The target is Ribonuclease H.

Target sequence: MFPDVVDQESGPVVEIYTDGACSPNPGPGGWGAVLRYGAHEKDLYGSEPDTTTNNRMELMAAIRALETLTRPSVVRLYTDSSYVKDGITSWLPKWKRNGWQTSARQPVKNADLWQQLDAAVATHEVAWHWVKGHAGHPENERADKLAVRGAREALEAQGGTWVGQPGRSTEAHKARKAETGPQHQADDGLF

Starting binder sequence: NPALEALEAKLPRLERELAHYERRVRAAGNSGDSEHDRMMVKELREGVASTREFIRRQREVLAAQ

Predicted structure:
Amino acid sequence: MFPDVVDQESGPVVEIYTDGACSPNPGPGGWGAVLRYGAHEKDLYGSEPDTTTNNRMELMAAIRALETLTRPSVVRLYTDSSYVKDGITSWLPKWKRNGWQTSARQPVKNADLWQQLDAAVATHEVAWHWVKGHAGHPENERADKLAVRGAREALEAQGGTWVGQPGRSTEAHKARKAETGPQHQADDGLF
Amino acid sequence: NPALEALEAKLPRLERELAHYERRVRAAGNSGDSEHDRMMVKELREGVASTREFIRRQREVLAAQ
Repeated sequence: MFPDVVDQESGPVVEIYTDGACSPNPGPGGWGAVLRYGAHEKDLYGSEPDTTTNNRMELMAAIRALETLTRPSVVRLYTDSSYVKDGITSWLPKWKRNGWQTSARQPVKNADLWQQLDAAVATHEVAWHWVKGHAGHPENERADKLAVRGAREALEAQGGTWVGQPGRSTEAHKARKAETGPQHQADDGLF
Repeated sequence: NPALEALEAKLPRLERELAHYERRVRAAGNSGDSEHDRMMVKELREGVASTREFIRRQREVLAAQ
């Protein structure tokens, strides 16, 4: 009797929701991410007080979220960034083959972060999910609030005054206290 | 106000960068590499508008103090 192939089900998929913010753009920025694994959630955010761009913060959010994972994982990564989408699906394979230059022999814009993202993705099995910005996904809305919080902190560190967009909430500062939520240690310390 | 002064200094550089990328897009036509430059033009146009509005609002905050 030959042993059957063991039916391998992947463990729970890590869901990652990311967003970047930069206001003004270029200017000080922030990034946010929400990670979910089974019943566990984790909120992450960061600030970039030096001049950056929204596209760099979108890349940074994905990089930092993936780097938080402690071992190779199956990941669903959600972003509304068309810049990230076009890079992953069209530009990155070409840039890797041609040494990170455009056909006009210009350096690829943001090549430093694209290279970091490529390295971070390579350690995991990442499925990209492109979210429509108008669809209203709760986790992406939470990631947006975290990114805006980071951008606000970056601006204020430079002496600016945050003057929000019409209709924007200021509740993002409470998210840090809730970032670990009702969370015990992850079953295997995944993040 | 250092944040306002920094933004005011950055706006002309941003406008020059936009003009540079607009020229590149016109020169490149429909080449595959022009897609990235076209997205940069879109970002820079939005950035110029956002920077002008932010400067206006920072001035309003300072005037109210």

All structures and outcomes here are computed predictions rather than measurements, so real binding may differ.

## Round 1: Q58L

Problem: What does Q58L do in the binder's second helix?

Solution: It ranks lower than the starting sequence, which remains the parent. Neither version has a reliably predicted position on the target, so contacts cannot explain the drop.

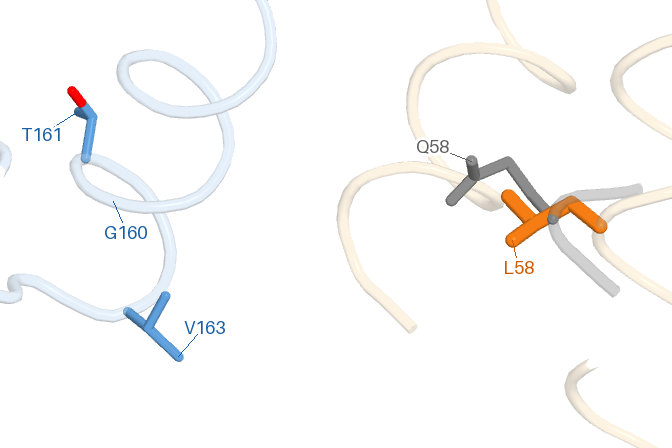
Q58L near target G160, T161 and V163, with the old side chain gray, the new one orange and target residues blue. Here and below, any dashes link polar atoms that lie close in one sampled model; some don't hold up in repeat predictions, and the text doesn't count them.

## Round 2: L7Y

Problem: Does the first helix benefit from the aromatic ring of L7Y?

Solution: Predicted binding is about the same, and the mutation is not kept. The parent sequence has no clear placement, whereas Y7 rests against target P24, G27 and P28 and hydrogen bonds to target Q158. These contacts bring no net advantage.

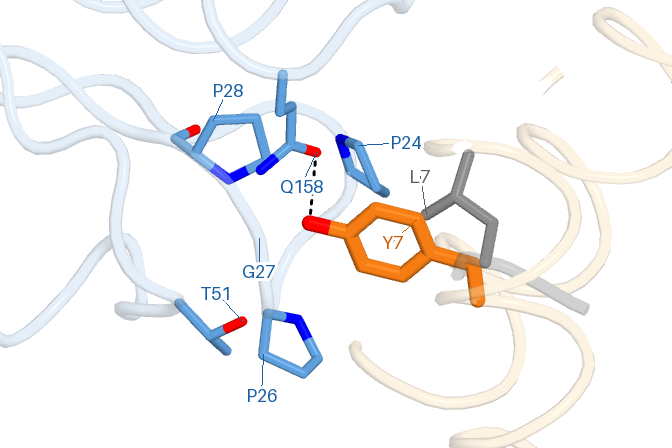
L7Y with target P24, G27, P28 and Q158.

## Round 3: E17Y

Problem: How does E17Y, replacing an acid in the first helix, fare?

Solution: It is predicted to be harmful, so E17 stays. The binder's placement is uncertain with either residue, leaving the cause unclear.

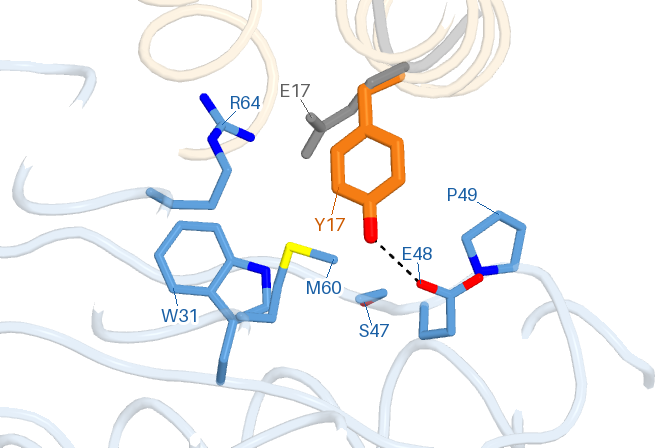
E17Y near target W31, E48 and R64, with the old binder overlaid on the new pose.

## Round 4: H36E

Problem: What happens when H36E puts an acid early in the second helix?

Solution: Predicted binding is far stronger, and this becomes the parent sequence. The previously unsettled binder now takes a defined position, with E36 against target T102. Glutamate's charge and flexibility may suit this polar loop residue and its surroundings better than a histidine ring, though one contact hardly explains so large a gain.

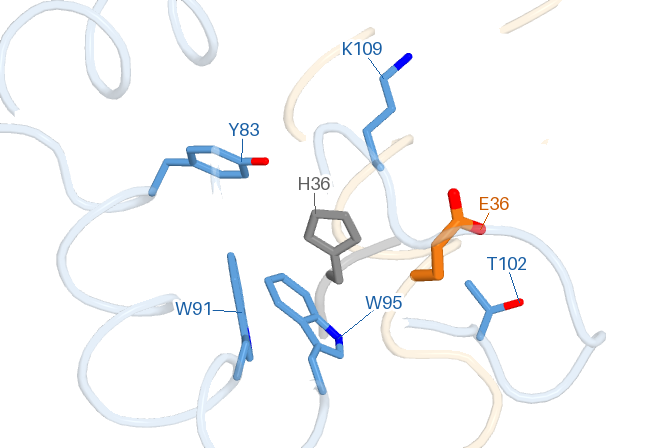
H36E with target W91, W95, T102 and K109.

## Round 5: D33N

Problem: Can a neutral amide stand in for an acid in the binder's loop, as in D33N?

Solution: The variant ranks far lower and is dropped. D33 has a backbone hydrogen bond with target S103, while the N33 binder cannot be placed reliably. The two side chains are similar in size, which suggests that the charge matters.

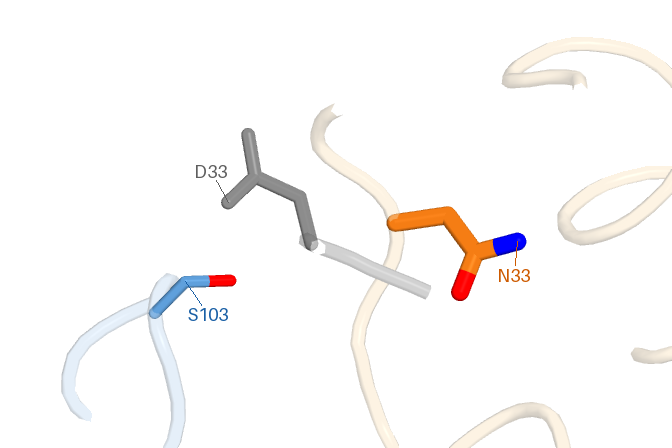
D33N overlaid on the parent's pose beside target S103.

## Round 6: Q58L

Problem: How does Q58L behave now that the parent sequence carries H36E?

Solution: It ranks higher, making H36E/Q58L the parent sequence. Q58 hydrogen bonds to the backbone of target T161, whereas L58 nestles against target T161 and V163, whose methyl groups plausibly suit leucine.

Elsewhere, binder F54 gains contact with target V163, and binder R57 hydrogen bonds to that valine's backbone. Binder L7 loses contact with target P24, and binder D33 loses its backbone bond with target S103. The contrast with round 1 suggests that leucine helps only once the binder has a settled position.

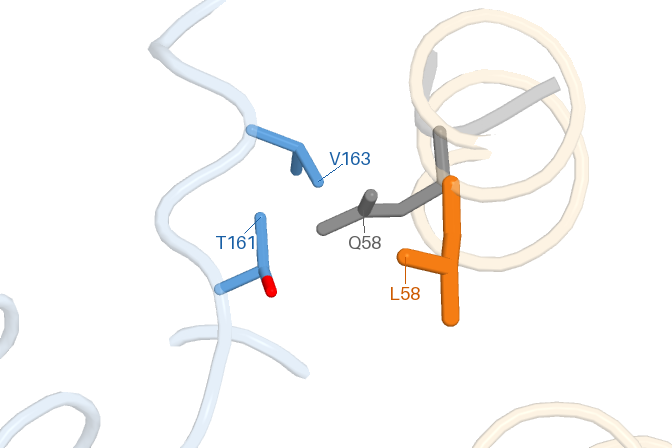
Q58L with target T161 and V163.

## Round 7: G47Q

Problem: What comes of adding a side chain midway along the second helix with G47Q?

Solution: It is predicted to destabilize the complex greatly, so G47 remains. Glycine only grazes target N25 and P26, and with glutamine no dependable arrangement emerges. The helix probably passes too close to this target loop to fit a long side chain.

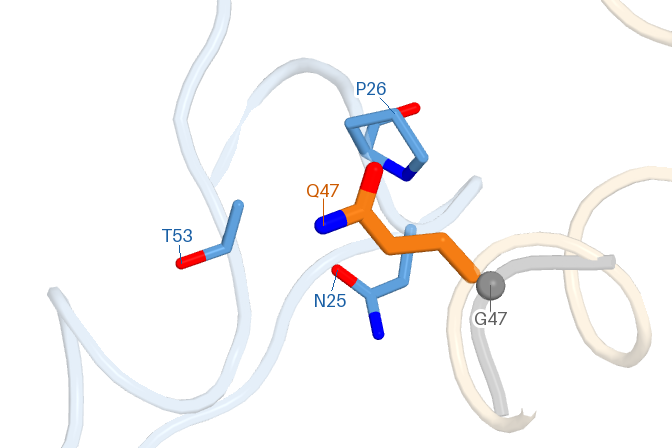
G47Q overlaid on the parent's pose near target N25, P26 and T53.

## Round 8: K42I

Problem: Does K42I, swapping a charge for a hydrophobic group in the second helix, matter?

Solution: It is predicted to be harmless but no improvement, and K42 is retained. Lysine hydrogen bonds to target S82, while isoleucine finds no lasting partner. That bond seems to contribute little, perhaps because water can replace it.

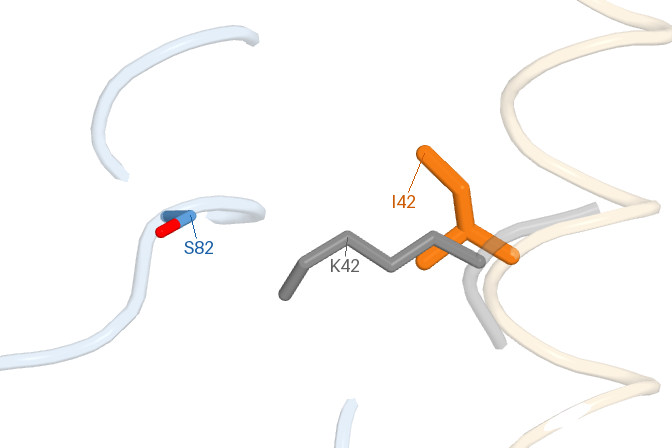
K42I beside target S82.

## Round 9: E36N

Problem: How does position 36 respond to the shorter, neutral side chain of E36N?

Solution: Predicted binding is far weaker, and E36 stays. In the current parent sequence, E36 touches and hydrogen bonds to W95 on a target helix. With asparagine, the binder's position becomes uncertain. Since histidine also does poorly here, glutamate's reach, charge or both appear important.

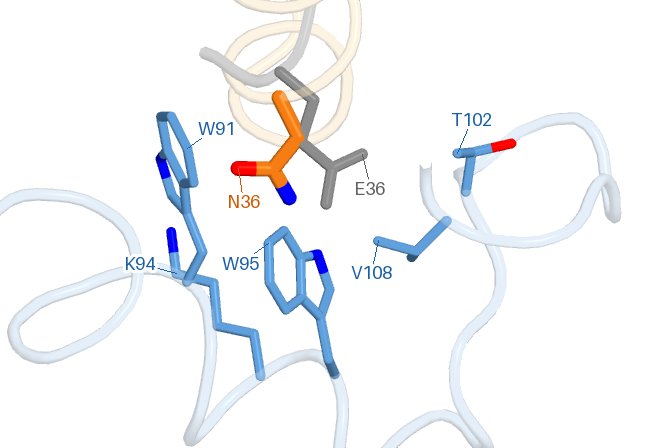
E36N with target K94, W95 and T102.

## Round 10: R57E

Problem: What does reversing a charge late in the second helix with R57E do?

Solution: The variant is inferior by the score and is set aside. Both residues lie against target V163, but only arginine hydrogen bonds to its backbone. Glutamate cannot donate such a bond, which likely explains the decline, even though binder D33 regains its backbone bond with target S103.

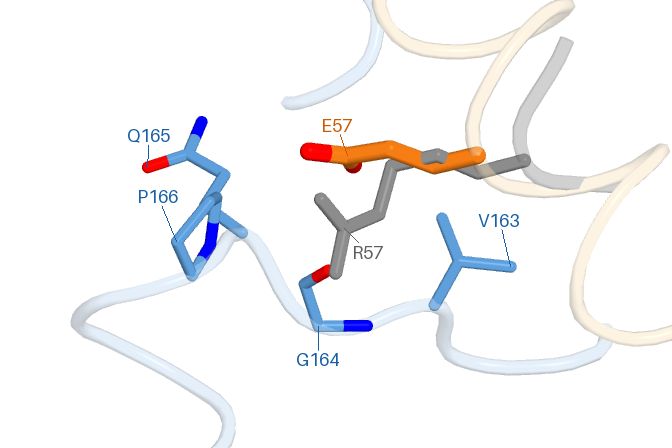
R57E with target V163, G164, Q165 and P166.

## Round 11: E35L

Problem: Does E35L, near the start of the second helix, suit the neighboring target tryptophan?

Solution: It ranks far lower, leaving E35 in place. Glutamate both leans on target W91 and hydrogen bonds to it, while the leucine variant has no well-defined placement. Tryptophan is largely hydrophobic, but its ring NH is a donor, and this one seems to favor a partner that can accept the bond.

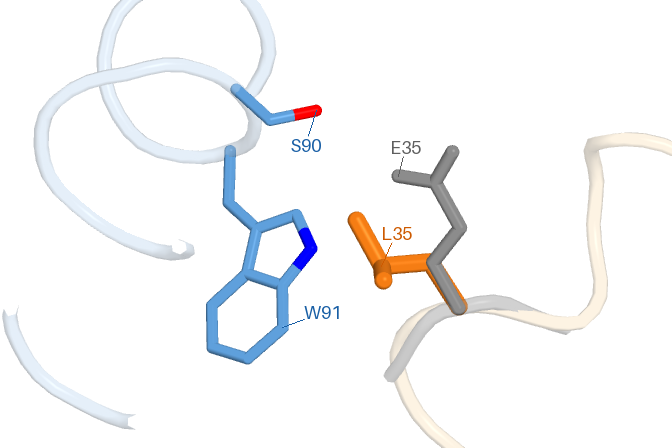
E35L overlaid on the parent's pose near target S90 and W91.

## Round 12: D33N

Problem: How does the loop mutation D33N fare with Q58L present?

Solution: It is again predicted to be very harmful and is discarded. Here D33 forms a salt bridge with target K94, besides touching and hydrogen bonding to target S103. With N33 the complex is poorly defined. Asparagine cannot form that salt bridge, which supports a role for the charge.

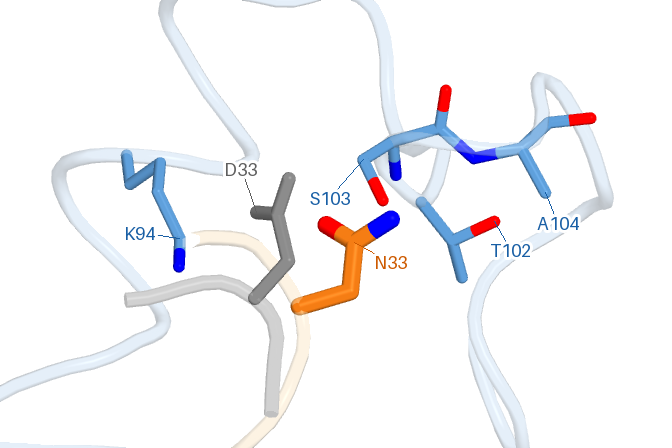
D33N overlaid on the parent's pose near target K94 and S103.

## Round 13: M39R

Problem: What follows when M39R brings a positive charge to the second helix?

Solution: Predicted binding becomes much weaker, so M39 is kept. Methionine sits against the target's helical residues Y83 and W91, whereas the arginine variant finds no clear position. A bulky charged group is probably costly to bury against these aromatic rings.

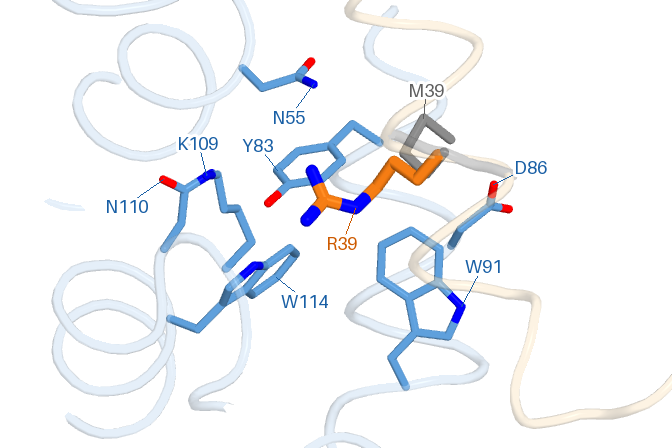
M39R overlaid on the parent's pose near target Y83, W91 and K109.

## Round 14: M39F

Problem: What about M39F, which keeps the same position hydrophobic?

Solution: This too ranks far lower, and the parent sequence stands. Methionine's contacts with target Y83 and W91 give way to an uncertain placement. Together with M39R, this suggests that the site needs a slim, flexible shape as well as nonpolar chemistry.

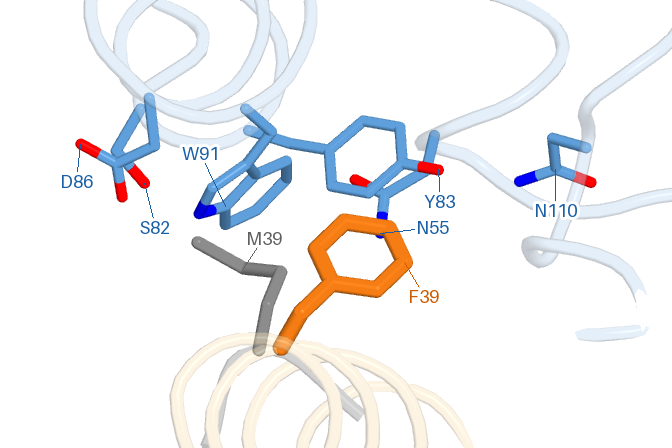
M39F overlaid on the parent's pose near target Y83 and W91.

## Round 15: K10F

Problem: How does the first helix take the aromatic mutation K10F?

Solution: It is far inferior by the score and is not adopted. K10 hydrogen bonds to the backbone of target P26, while the F10 binder lacks a dependable position. Phenylalanine's side chain has no donor for a backbone carbonyl, so the helix may lose an anchor.

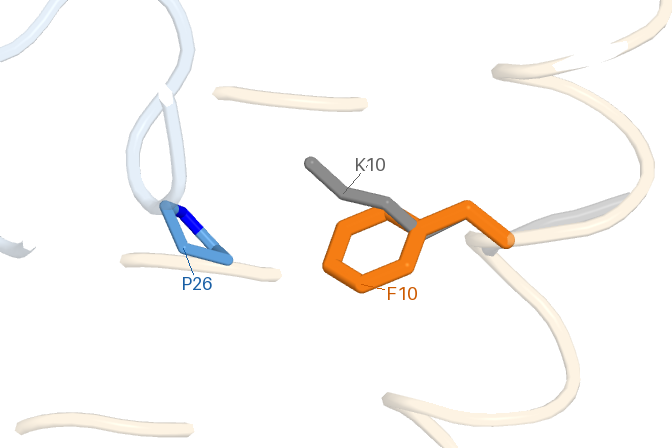
K10F overlaid on the parent's pose beside target P26.

## Round 16: A3Q

Problem: What does A3Q, a longer polar side chain at the start of the first helix, change?

Solution: It is predicted to stabilize the complex and is kept. Alanine has no consistent contact with the target, but glutamine reaches target G160 and T161 and hydrogen bonds to the latter's backbone. Its length and amide tip likely let it engage a loop that alanine cannot reach.

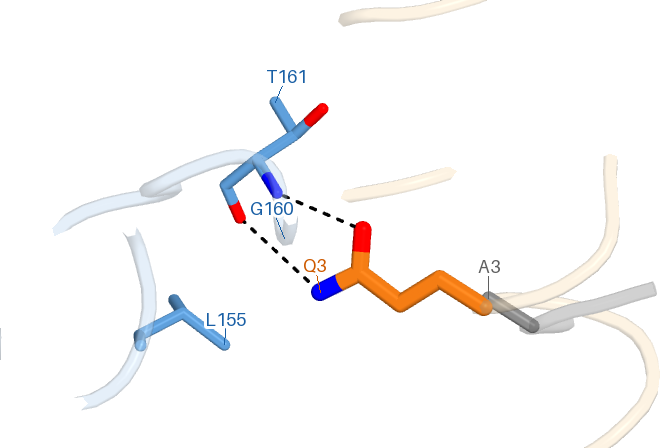
A3Q with target L155, G160 and T161.

## What the predictions favor

The best design overall is A3Q/H36E/Q58L, which ranks far higher than the start.

Final sequence: NPQLEALEAKLPRLERELAHYERRVRAAGNSGDSEEDRMMVKELREGVASTREFIRRLREVLAAQ

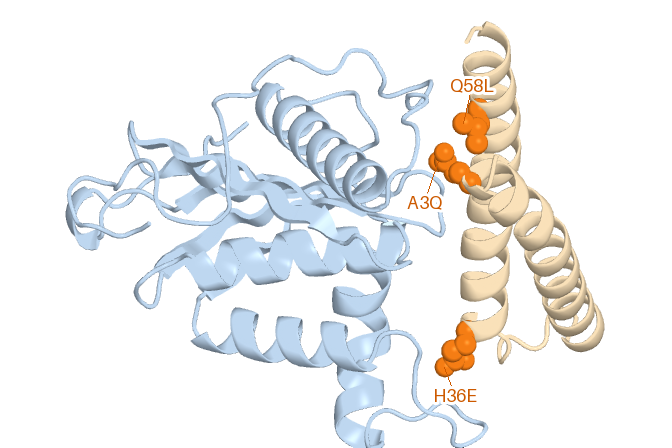
The final complex, with the target pale blue, the binder pale orange and side chains that differ from the start as orange spheres.

The predictions favor acids at binder positions 33, 35 and 36, facing the target region around W91, K94, W95 and S103. D33 and E36 are not among the final model's steady contacts, yet replacing either is very costly in earlier rounds. Nearby, binder M39 supplies a flexible, nonpolar fit against target Y83 and W91.

Along the target loop from G160 to P166, the preferred binder residues are a hydrophobic L58, a hydrogen-bonding Q3 and an arginine at 57. At target N25 and P26, they are a donor at 10 and a tiny glycine at 47. Binder F54 also contacts target S23, P24, L155 and V163, and binder E43 pairs with target N55 and K109, though neither position is tested by mutation.

The changes to avoid, as far as predicted binding goes, are neutralizing the three acids, putting arginine or phenylalanine at 39, crowding 47, removing the donor at 10 and reversing the charge at 57.